Recognition of a Nocardioides anti-sigma factor by a nanobody

The starting design is a 113-residue nanobody set against the helices of an anti-sigma factor from Nocardioides. Structures and changes in binding alike are computational predictions, not measurements.

Target: MTTLDDRSPAATTTAQVRMSVPADSAFVYVLRSTAASMAARLDFTLDDIEDLRIAVGEAAALLVASATPGADLECTFAVTPGEVNVTLSTPSDVPLAVVTDSFAWQVLTTLTTSCTSTHDAGFAVVNLQVNSILPPEPQGTVA

Starting nanobody: DVQLVESGGGLVQPGGSLRLSCAASESILRHYTIAWYRQGPGEQRELVAVIFRRDRTLYADSVKGRFTISRDNAKNMVYLLMSNLRPEDTAVYYCNRYEDEPWGQGTQVTVSS

Folding the sequences together gives this model.
């Protein structure tokens, strides 16, 4: 059972799930299934669930391909109204340009509102953002 | 629980054209990303083309400019139009929901003189 422990940061995120799997293609289904399950609980459309499932799978596959042998893949799903952010990371010595030249990266840029990759301190990191088709109305500025 | 059936394969000469069809059993196409794959003799199955919802498309480099994937949601059909065919395009072609358990029977395309 994966449980988030509230350490009382001043976070505005409504829900967060963190998980770790071996950086191996055999475990990508776990990440994909978790993403779909979370989106299904959050009033995301079938279209948005499909896009998120594919994006998480592609990002995971990219990182698995670049991971150092025996590494784990860390994944954080953070949900706010109308938006899902996914951060995936794994130990890697592979330069960012190699990761971003792939067909998988083209799929990610097609399916997500935003995707970025960084390589910092021996870790490859992919961040994904998927928003609902309709932008949310600005709610926090209304008097 | 979605059934996708490939058809339209055949024997064609180099430089020829062929259109493959992928028929869906229900009205699923507007929600799903659909892909064509192929497997040549003694080779691994490879991705050929993808059509996303709202009809955005991506192609493998080996087929860009020669193949066109399209969809007709009213008929529950996805098509692969193959032009300027080469012997290396010889393969069994499969269609499936992208990244799903894909494996119908496929349709054979053979390009030879």
């Amino acid at each position: 059972m994966t449980t988030l422990d509230d350490r009382s940061p001043a976070a505005t995120t409504t829900a967060q799930v963190r998980m770790s799997v071996p950086a191996d293609s055999a475990f990508v289904y776990v990440l994909r299934s978790t993403a779909a399950s979370m989106a299904a609980r959050l009033d995301f459309t079938l279209d948005d669930i499909e896009d998120l499932r594919i994006a998480v799978g592609e990002a995971a596959a990219l990182l698995v391909a670049s991971a150092t042998p025996g590494a784990d893949l860390e994944c954080t799903f953070a949900v706010t109204p109308g938006e899902v952010n996914v951060t995936l990371s794994t130990p890697s010595d592979v330069p960012l340009a190699v990761v971003t030249d792939s067909f998988a990266w083209q799929v990610l840029t097609t399916l997500t509102t935003s995707c970025t990759s960084t390589h910092d301190a021996g870790f490859a990191v992919v961040n994904l953002q998927v928003n609902s088709i309709l932008p949310p109305e600005p709610q926090g500025t209304v008097a | 629980d979605v059934q996708l059936v490939e058809s339209g394969g055949g024997l064609v000469q180099p430089g020829g054209s062929l259109r493959l069809s992928c028929a869906a059993s229900e009205s699923i196409l507007r929600h799903y990303t659909i892909a064509w794959y192929r497997q040549g003799p003694g080779e691994q199955r490879e991705l050929v083309a993808v059509i996303f919802r709202r009809d955005r498309t991506l192609y493998a480099d080996s087929v860009k400019g020669r193949f066109t994937i399209s969809r007709d949601n009213a008929k529950n059909m996805v098509y692969l139009l193959m032009s300027n065919l080469r012997p290396e395009d010889t393969a069994v072609y499969y269609c499936n929901r992208y990244e799903d358990e894909p494996w119908g029977q496929g349709t054979q395309v053979t390009v030879s003189s």

Numbering is sequential along each chain rather than by antibody convention. The nanobody's three loops, CDR1 to CDR3, meet an acidic stretch of the target from Asp47 to Glu58. CDR2 and framework Leu47 also cover a largely nonpolar patch formed by target Phe103, Val107, Thr110 and Leu111. Each trial modifies the incumbent, the best design so far.

Trial 1. Binder arginine 30 goes to lysine and histidine 31 to phenylalanine in CDR1, and glutamate 99 to glutamine in CDR3. Arg30 grazes target Asp47, His31 hydrogen-bonds to it, and Glu99 pairs with target Arg32 but crowds Glu58. The variant versus the starting design: predicted stronger, so all three are kept. Phe31 rests on target Leu46, while Gln99 hydrogen-bonds to Glu58 and the Ile54 backbone. Relieving repulsion between carboxylates plausibly contributes, though no substitution is isolated.

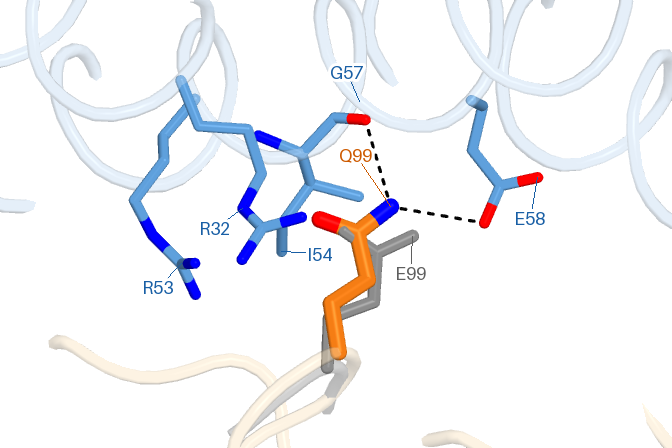
Glutamate 99 to glutamine beside target Arg32, Ile54 and Glu58, with the old side chain gray, the new orange and target residues blue. Here and below, any dashes link polar atoms that lie close in one sampled model; a bond that most other predictions lack is treated as absent in the text.

Trial 2. Binder phenylalanine 31 goes to leucine and, in CDR2, valine 50 to methionine and leucine 58 to tyrosine. Phe31 touches target Leu46, Val50 touches Phe103, and Leu58 spans Phe103, Gln106 and Val107. The change seems to hurt predicted binding. Leu31 and Met50 retain their partners, but Tyr58 keeps only Phe103, and binder Tyr98 leaves Val107. The larger side chains may fit this patch poorly.

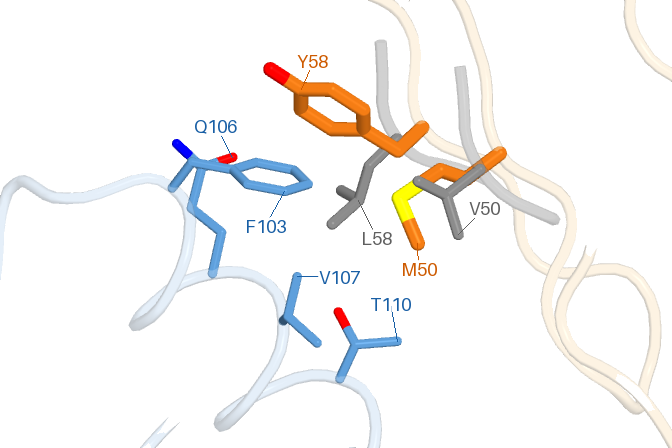
Leucine 58 to tyrosine and valine 50 to methionine near target Phe103, Gln106 and Val107.

Trial 3. Binder arginine 54, in CDR2 and just brushing target loop residue Ile133, goes to lysine. Against the incumbent, lysine likely ties on predicted binding and is not kept. It has no lasting contact, so little seems to be at stake.

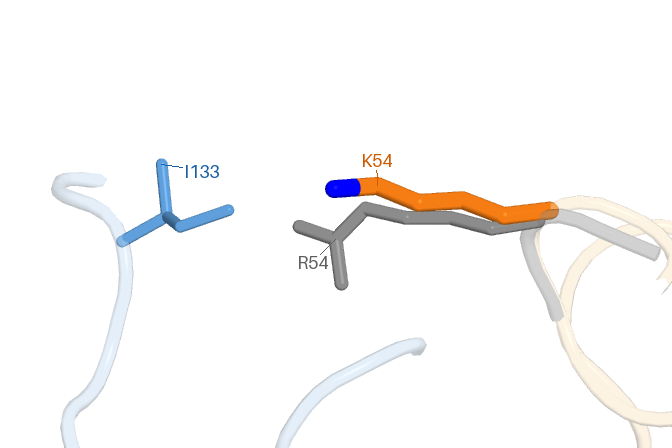
Arginine 54 to lysine, with target Ile133.

Trial 4. Binder leucine 58, lying across target Phe103, Gln106 and Val107, goes to valine. By the model's reckoning, the variant is a weaker binder than the incumbent. Valine holds the first two contacts but misses Val107, suggesting that leucine's extra carbon supplies useful reach.

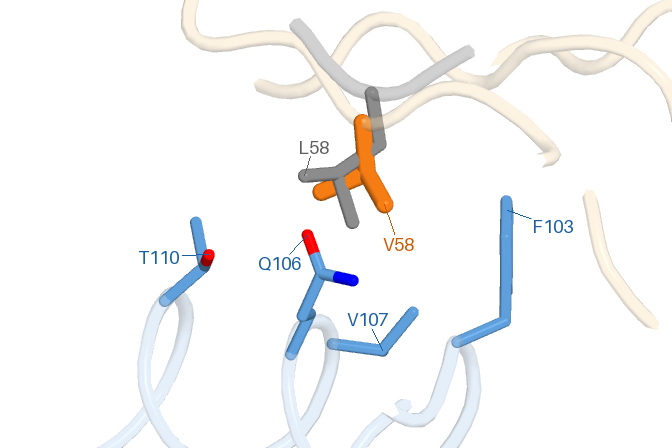
Leucine 58 to valine beside target Phe103, Gln106 and Val107.

Trial 5. Binder tyrosine 32 goes to leucine, phenylalanine 52 to isoleucine and arginine 97 to proline, one in each loop. Tyr32 skims target Glu50, Phe52 covers Val107, Thr110 and Leu111, and Arg97 forms a salt bridge with Glu50. Think of the set as a downgrade to predicted binding. Ile52 misses Val107, Pro97 cannot make the salt bridge, and the backbone of binder Tyr98 loses its hydrogen bond to target Arg53. Any of these could be responsible.

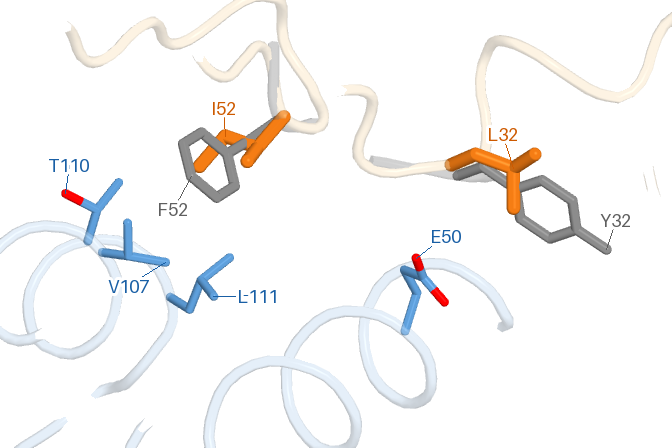
Phenylalanine 52 to isoleucine and tyrosine 32 to leucine, with target Glu50, Val107, Thr110 and Leu111.

Trial 6. Binder phenylalanine 31, resting on target Leu46, goes to leucine alone. Leucine versus the incumbent: equivalent in the model, so phenylalanine stays. The Leu46 contact survives, although the backbone bond from binder Tyr98 to target Arg53 lapses. Either nonpolar side chain apparently serves.

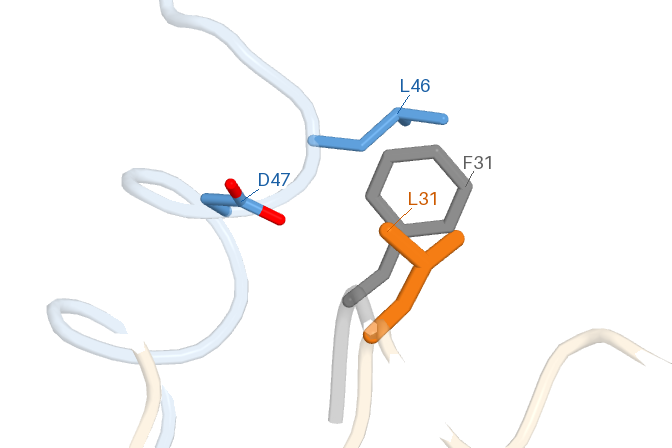
Phenylalanine 31 to leucine near target Leu46 and Asp47.

Trial 7. Binder tyrosine 32 goes to glutamate, phenylalanine 52 to leucine and arginine 97 to lysine. Tyr32 and Arg97 meet target Glu50, while Phe52 lies on the nonpolar patch. The change appears to reduce predicted binding. Glu32 brings like charge near Glu50, Leu52 touches only Leu111, and Lys97, though positive, finds no stable partner. Repulsion and lost contacts probably outweigh new packing by binder Ala60 and Gln99.

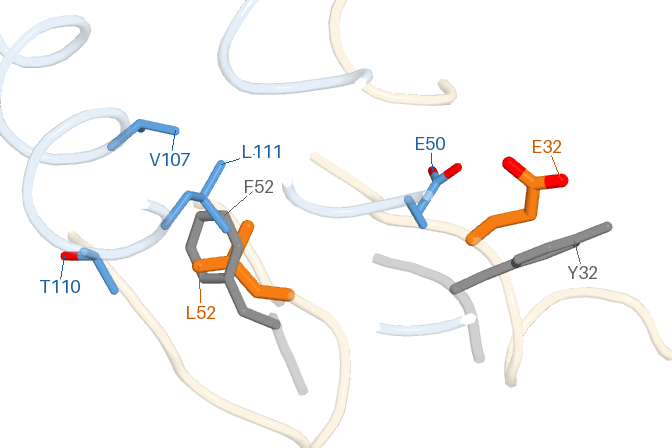
Phenylalanine 52 to leucine and tyrosine 32 to glutamate, with target Glu50, Val107, Thr110 and Leu111.

Trial 8. Binder arginine 53, in CDR2, goes to valine. The arginine lies against target Asp47 and forms salt bridges with Asp48 and Asp51. Against the incumbent, valine likely wins on predicted binding, and it is carried forward. Val53 settles against Asp47 and Glu50, while neighboring binder Arg54 takes over both salt bridges. The gain probably comes from adding compact packing without leaving the aspartates unpaired.

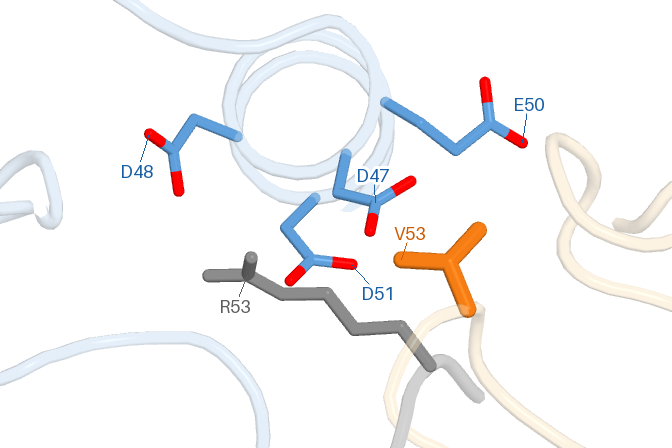
Arginine 53 to valine among target Asp47, Asp48, Glu50 and Asp51.

Trial 9. Binder arginine 54, now touching target Asp47 and paired with Asp48 and Asp51, goes to lysine. The model rates the variant as good a binder as the incumbent, which stands. Lysine reproduces these contacts, suggesting that either long, positive side chain suits the cluster.

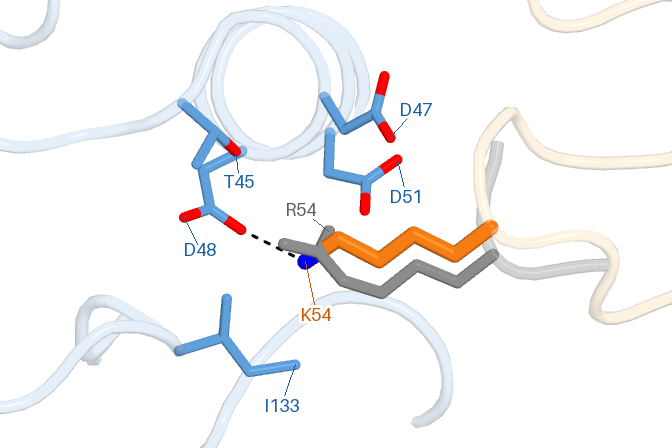
Arginine 54 to lysine beside target Asp47, Asp48 and Asp51.

Trial 10. Binder phenylalanine 31, still on target Leu46, again goes to leucine. Think of this as neutral for predicted binding; Phe31 remains. Leu31 only brushes Leu46 and Glu50, while binder Tyr98 regains target Val107. Position 31 looks peripheral.

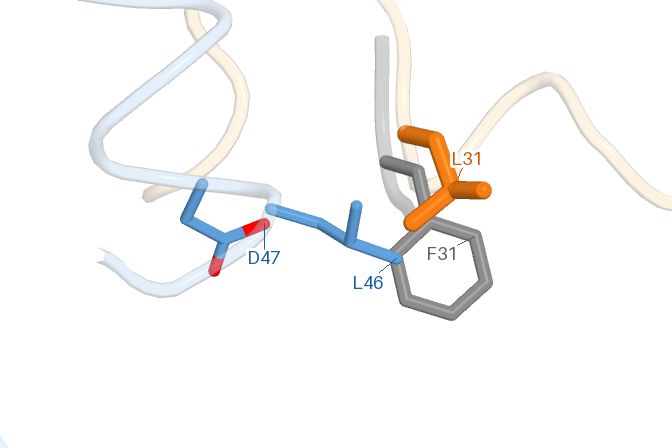
Phenylalanine 31 to leucine, with target Leu46 and Asp47.

Trial 11. Binder phenylalanine 52 and arginine 56 both go to leucine, and arginine 97 to valine. Phe52 covers the nonpolar patch, Arg56 of CDR2 leans on target Thr110, and Arg97 pairs with Glu50. The variant versus the incumbent: predicted far weaker. Leu52 retains only Leu111, and Leu56 and Val97 disengage. Losing contacts on both helices probably explains the size of the drop.

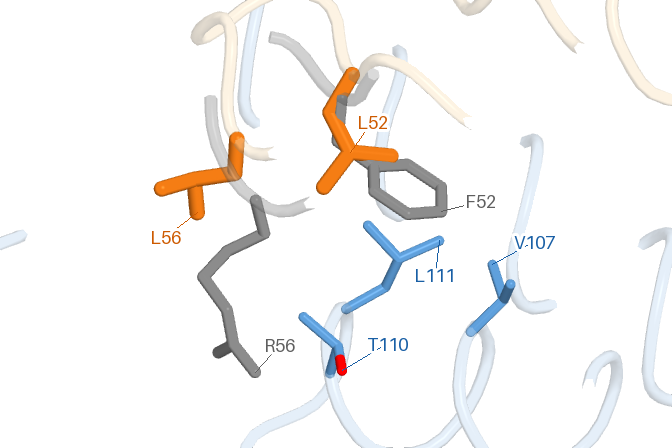
Phenylalanine 52 and arginine 56 to leucine near target Val107, Thr110 and Leu111.

Trial 12. Binder phenylalanine 31 goes to leucine, phenylalanine 52 to tyrosine and arginine 54 to glycine. The originals contact target Leu46, the nonpolar patch and the aspartate cluster, respectively. The change seems to hurt predicted binding greatly. The model cannot place this variant reliably, so contacts offer no explanation. Leu31 is tolerated alone, which casts suspicion on the added hydroxyl at 52 or the missing charge at 54.

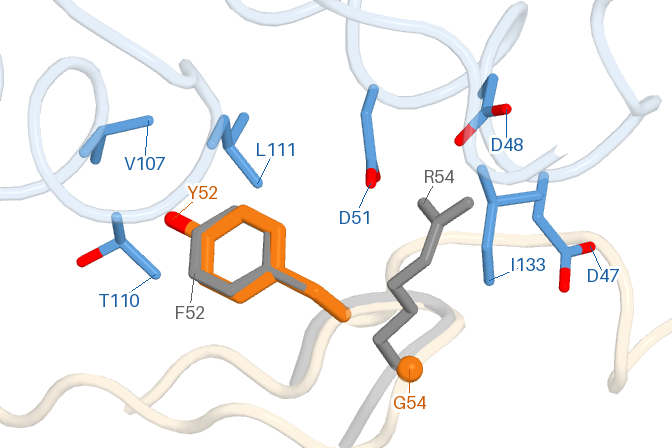
Phenylalanine 52 to tyrosine and arginine 54 to glycine, with target Asp48, Asp51, Val107, Thr110 and Leu111.

Trial 13. Binder phenylalanine 52 goes to threonine, tyrosine 98 to tryptophan and glutamine 99 to lysine. Phe52 covers the nonpolar patch, while Tyr98 and Gln99 each touch target Ile54 and hydrogen-bond to Glu58. Against the incumbent, the set likely loses heavily on predicted binding. Trp98 preserves tyrosine's contacts, but Thr52 reaches only Leu111, and Lys99 trades its packing and hydrogen bonds for a salt bridge to Glu58. That new pairing evidently cannot offset the losses.

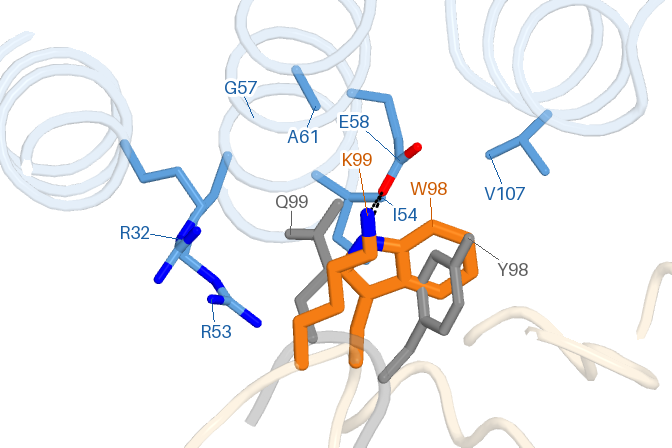
Tyrosine 98 to tryptophan and glutamine 99 to lysine near target Arg32, Ile54, Glu58 and Val107.

Trial 14. Binder tyrosine 32 goes to leucine, arginine 54 to serine and leucine 58 to tyrosine. Tyr32 grazes target Glu50, Arg54 pairs with Asp48 and Asp51, and Leu58 spans Phe103, Gln106 and Val107. By the model's reckoning, this is a much weaker binder than the incumbent. Ser54 abandons the aspartates, Tyr58 again holds only Phe103, and binder Phe52 slips off Thr110. Both charge pairing and packing appear to suffer.

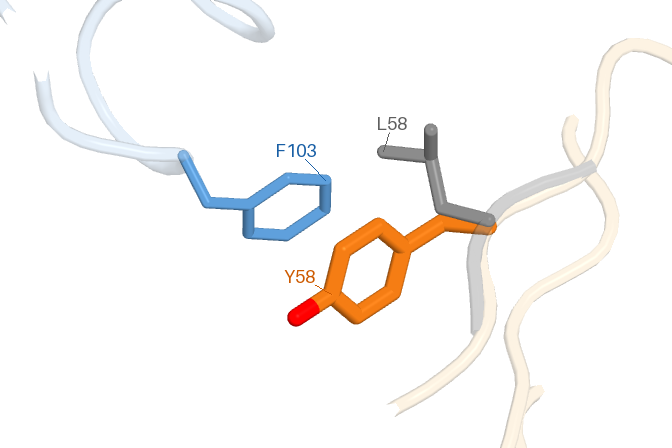
Leucine 58 to tyrosine beside target Phe103, with the old binder superimposed on the new pose.

Trial 15. Binder threonine 33 goes to serine, arginine 54 to lysine and glutamate 101 to glycine. Thr33 of CDR1 touches target Ile54 and hydrogen-bonds through its backbone to Glu50, Arg54 pairs with the aspartates, and Glu101 of CDR3 has no regular partner. Think of the set as an upgrade to predicted binding; all three are kept. Ser33 retains the backbone bond, Lys54 retains the salt bridges, and binder Phe52 now reaches Ile54. Since lysine alone ties, the gain may come from room made by serine or from shedding a negative charge.

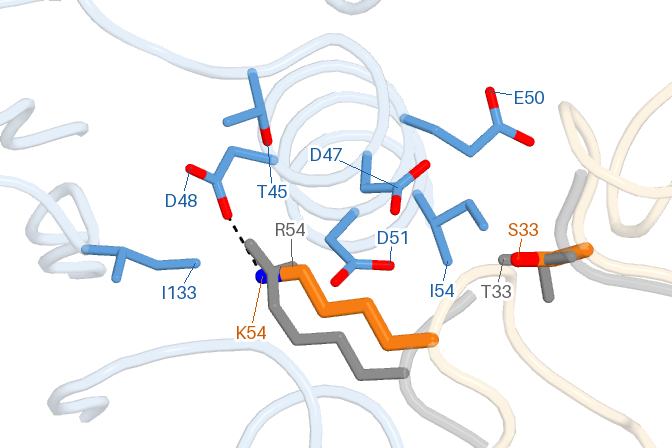
Arginine 54 to lysine and threonine 33 to serine, with target Asp48, Glu50, Asp51 and Ile54.

Trial 16. Binder tyrosine 32 goes to valine, lysine 54 to tyrosine and aspartate 100 to leucine. Tyr32 skims target Glu50, Lys54 pairs with Asp48 and Asp51, and Asp100 of CDR3 pairs with target Arg32 and Arg53. The variant versus the incumbent: predicted weaker. Tyr54 touches Asp47 and Ile133 and hydrogen-bonds to Asp48, but Leu100 disengages. Although binder Arg56 picks up Asp51, the lost salt bridges probably dominate.

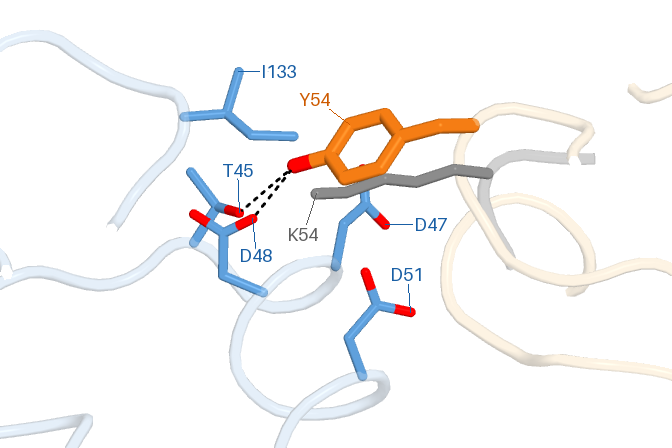
Lysine 54 to tyrosine near target Asp47, Asp48, Asp51 and Ile133.

The best design overall comes from trial 15 and combines the substitutions of trials 1, 8 and 15. Its interface is confidently modelled, and it is predicted to bind far better than the start.

Final nanobody: DVQLVESGGGLVQPGGSLRLSCAASESILKFYSIAWYRQGPGEQRELVAVIFVKDRTLYADSVKGRFTISRDNAKNMVYLLMSNLRPEDTAVYYCNRYQDGPWGQGTQVTVSS

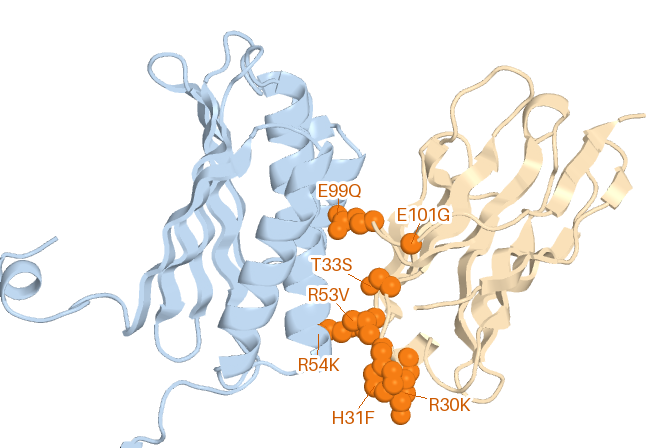
The final complex, target pale blue and binder pale orange, with side chains that differ from the start as orange spheres.

On the target's nonpolar patch, the predictions favor binder Phe52 and Leu58, flanked by Leu47, Val50 and Arg56. At the acidic cluster, they favor compact valine at binder position 53, arginine or lysine at 54 for target Asp48 and Asp51, and Arg97 and the Ser33 backbone for Glu50. In CDR3, aromatic Tyr98 and neutral Gln99 hydrogen-bond to target Glu58, while acidic Asp100 meets the target's two arginines. Position 31 accepts phenylalanine or leucine.

The predictions disfavor shortening Leu58. Replacing Phe52 or Arg97, putting tyrosine at 58, removing the charge at 54 or 100, and placing a carboxylate beside a target glutamate also look best avoided, although that evidence comes only from combined substitutions.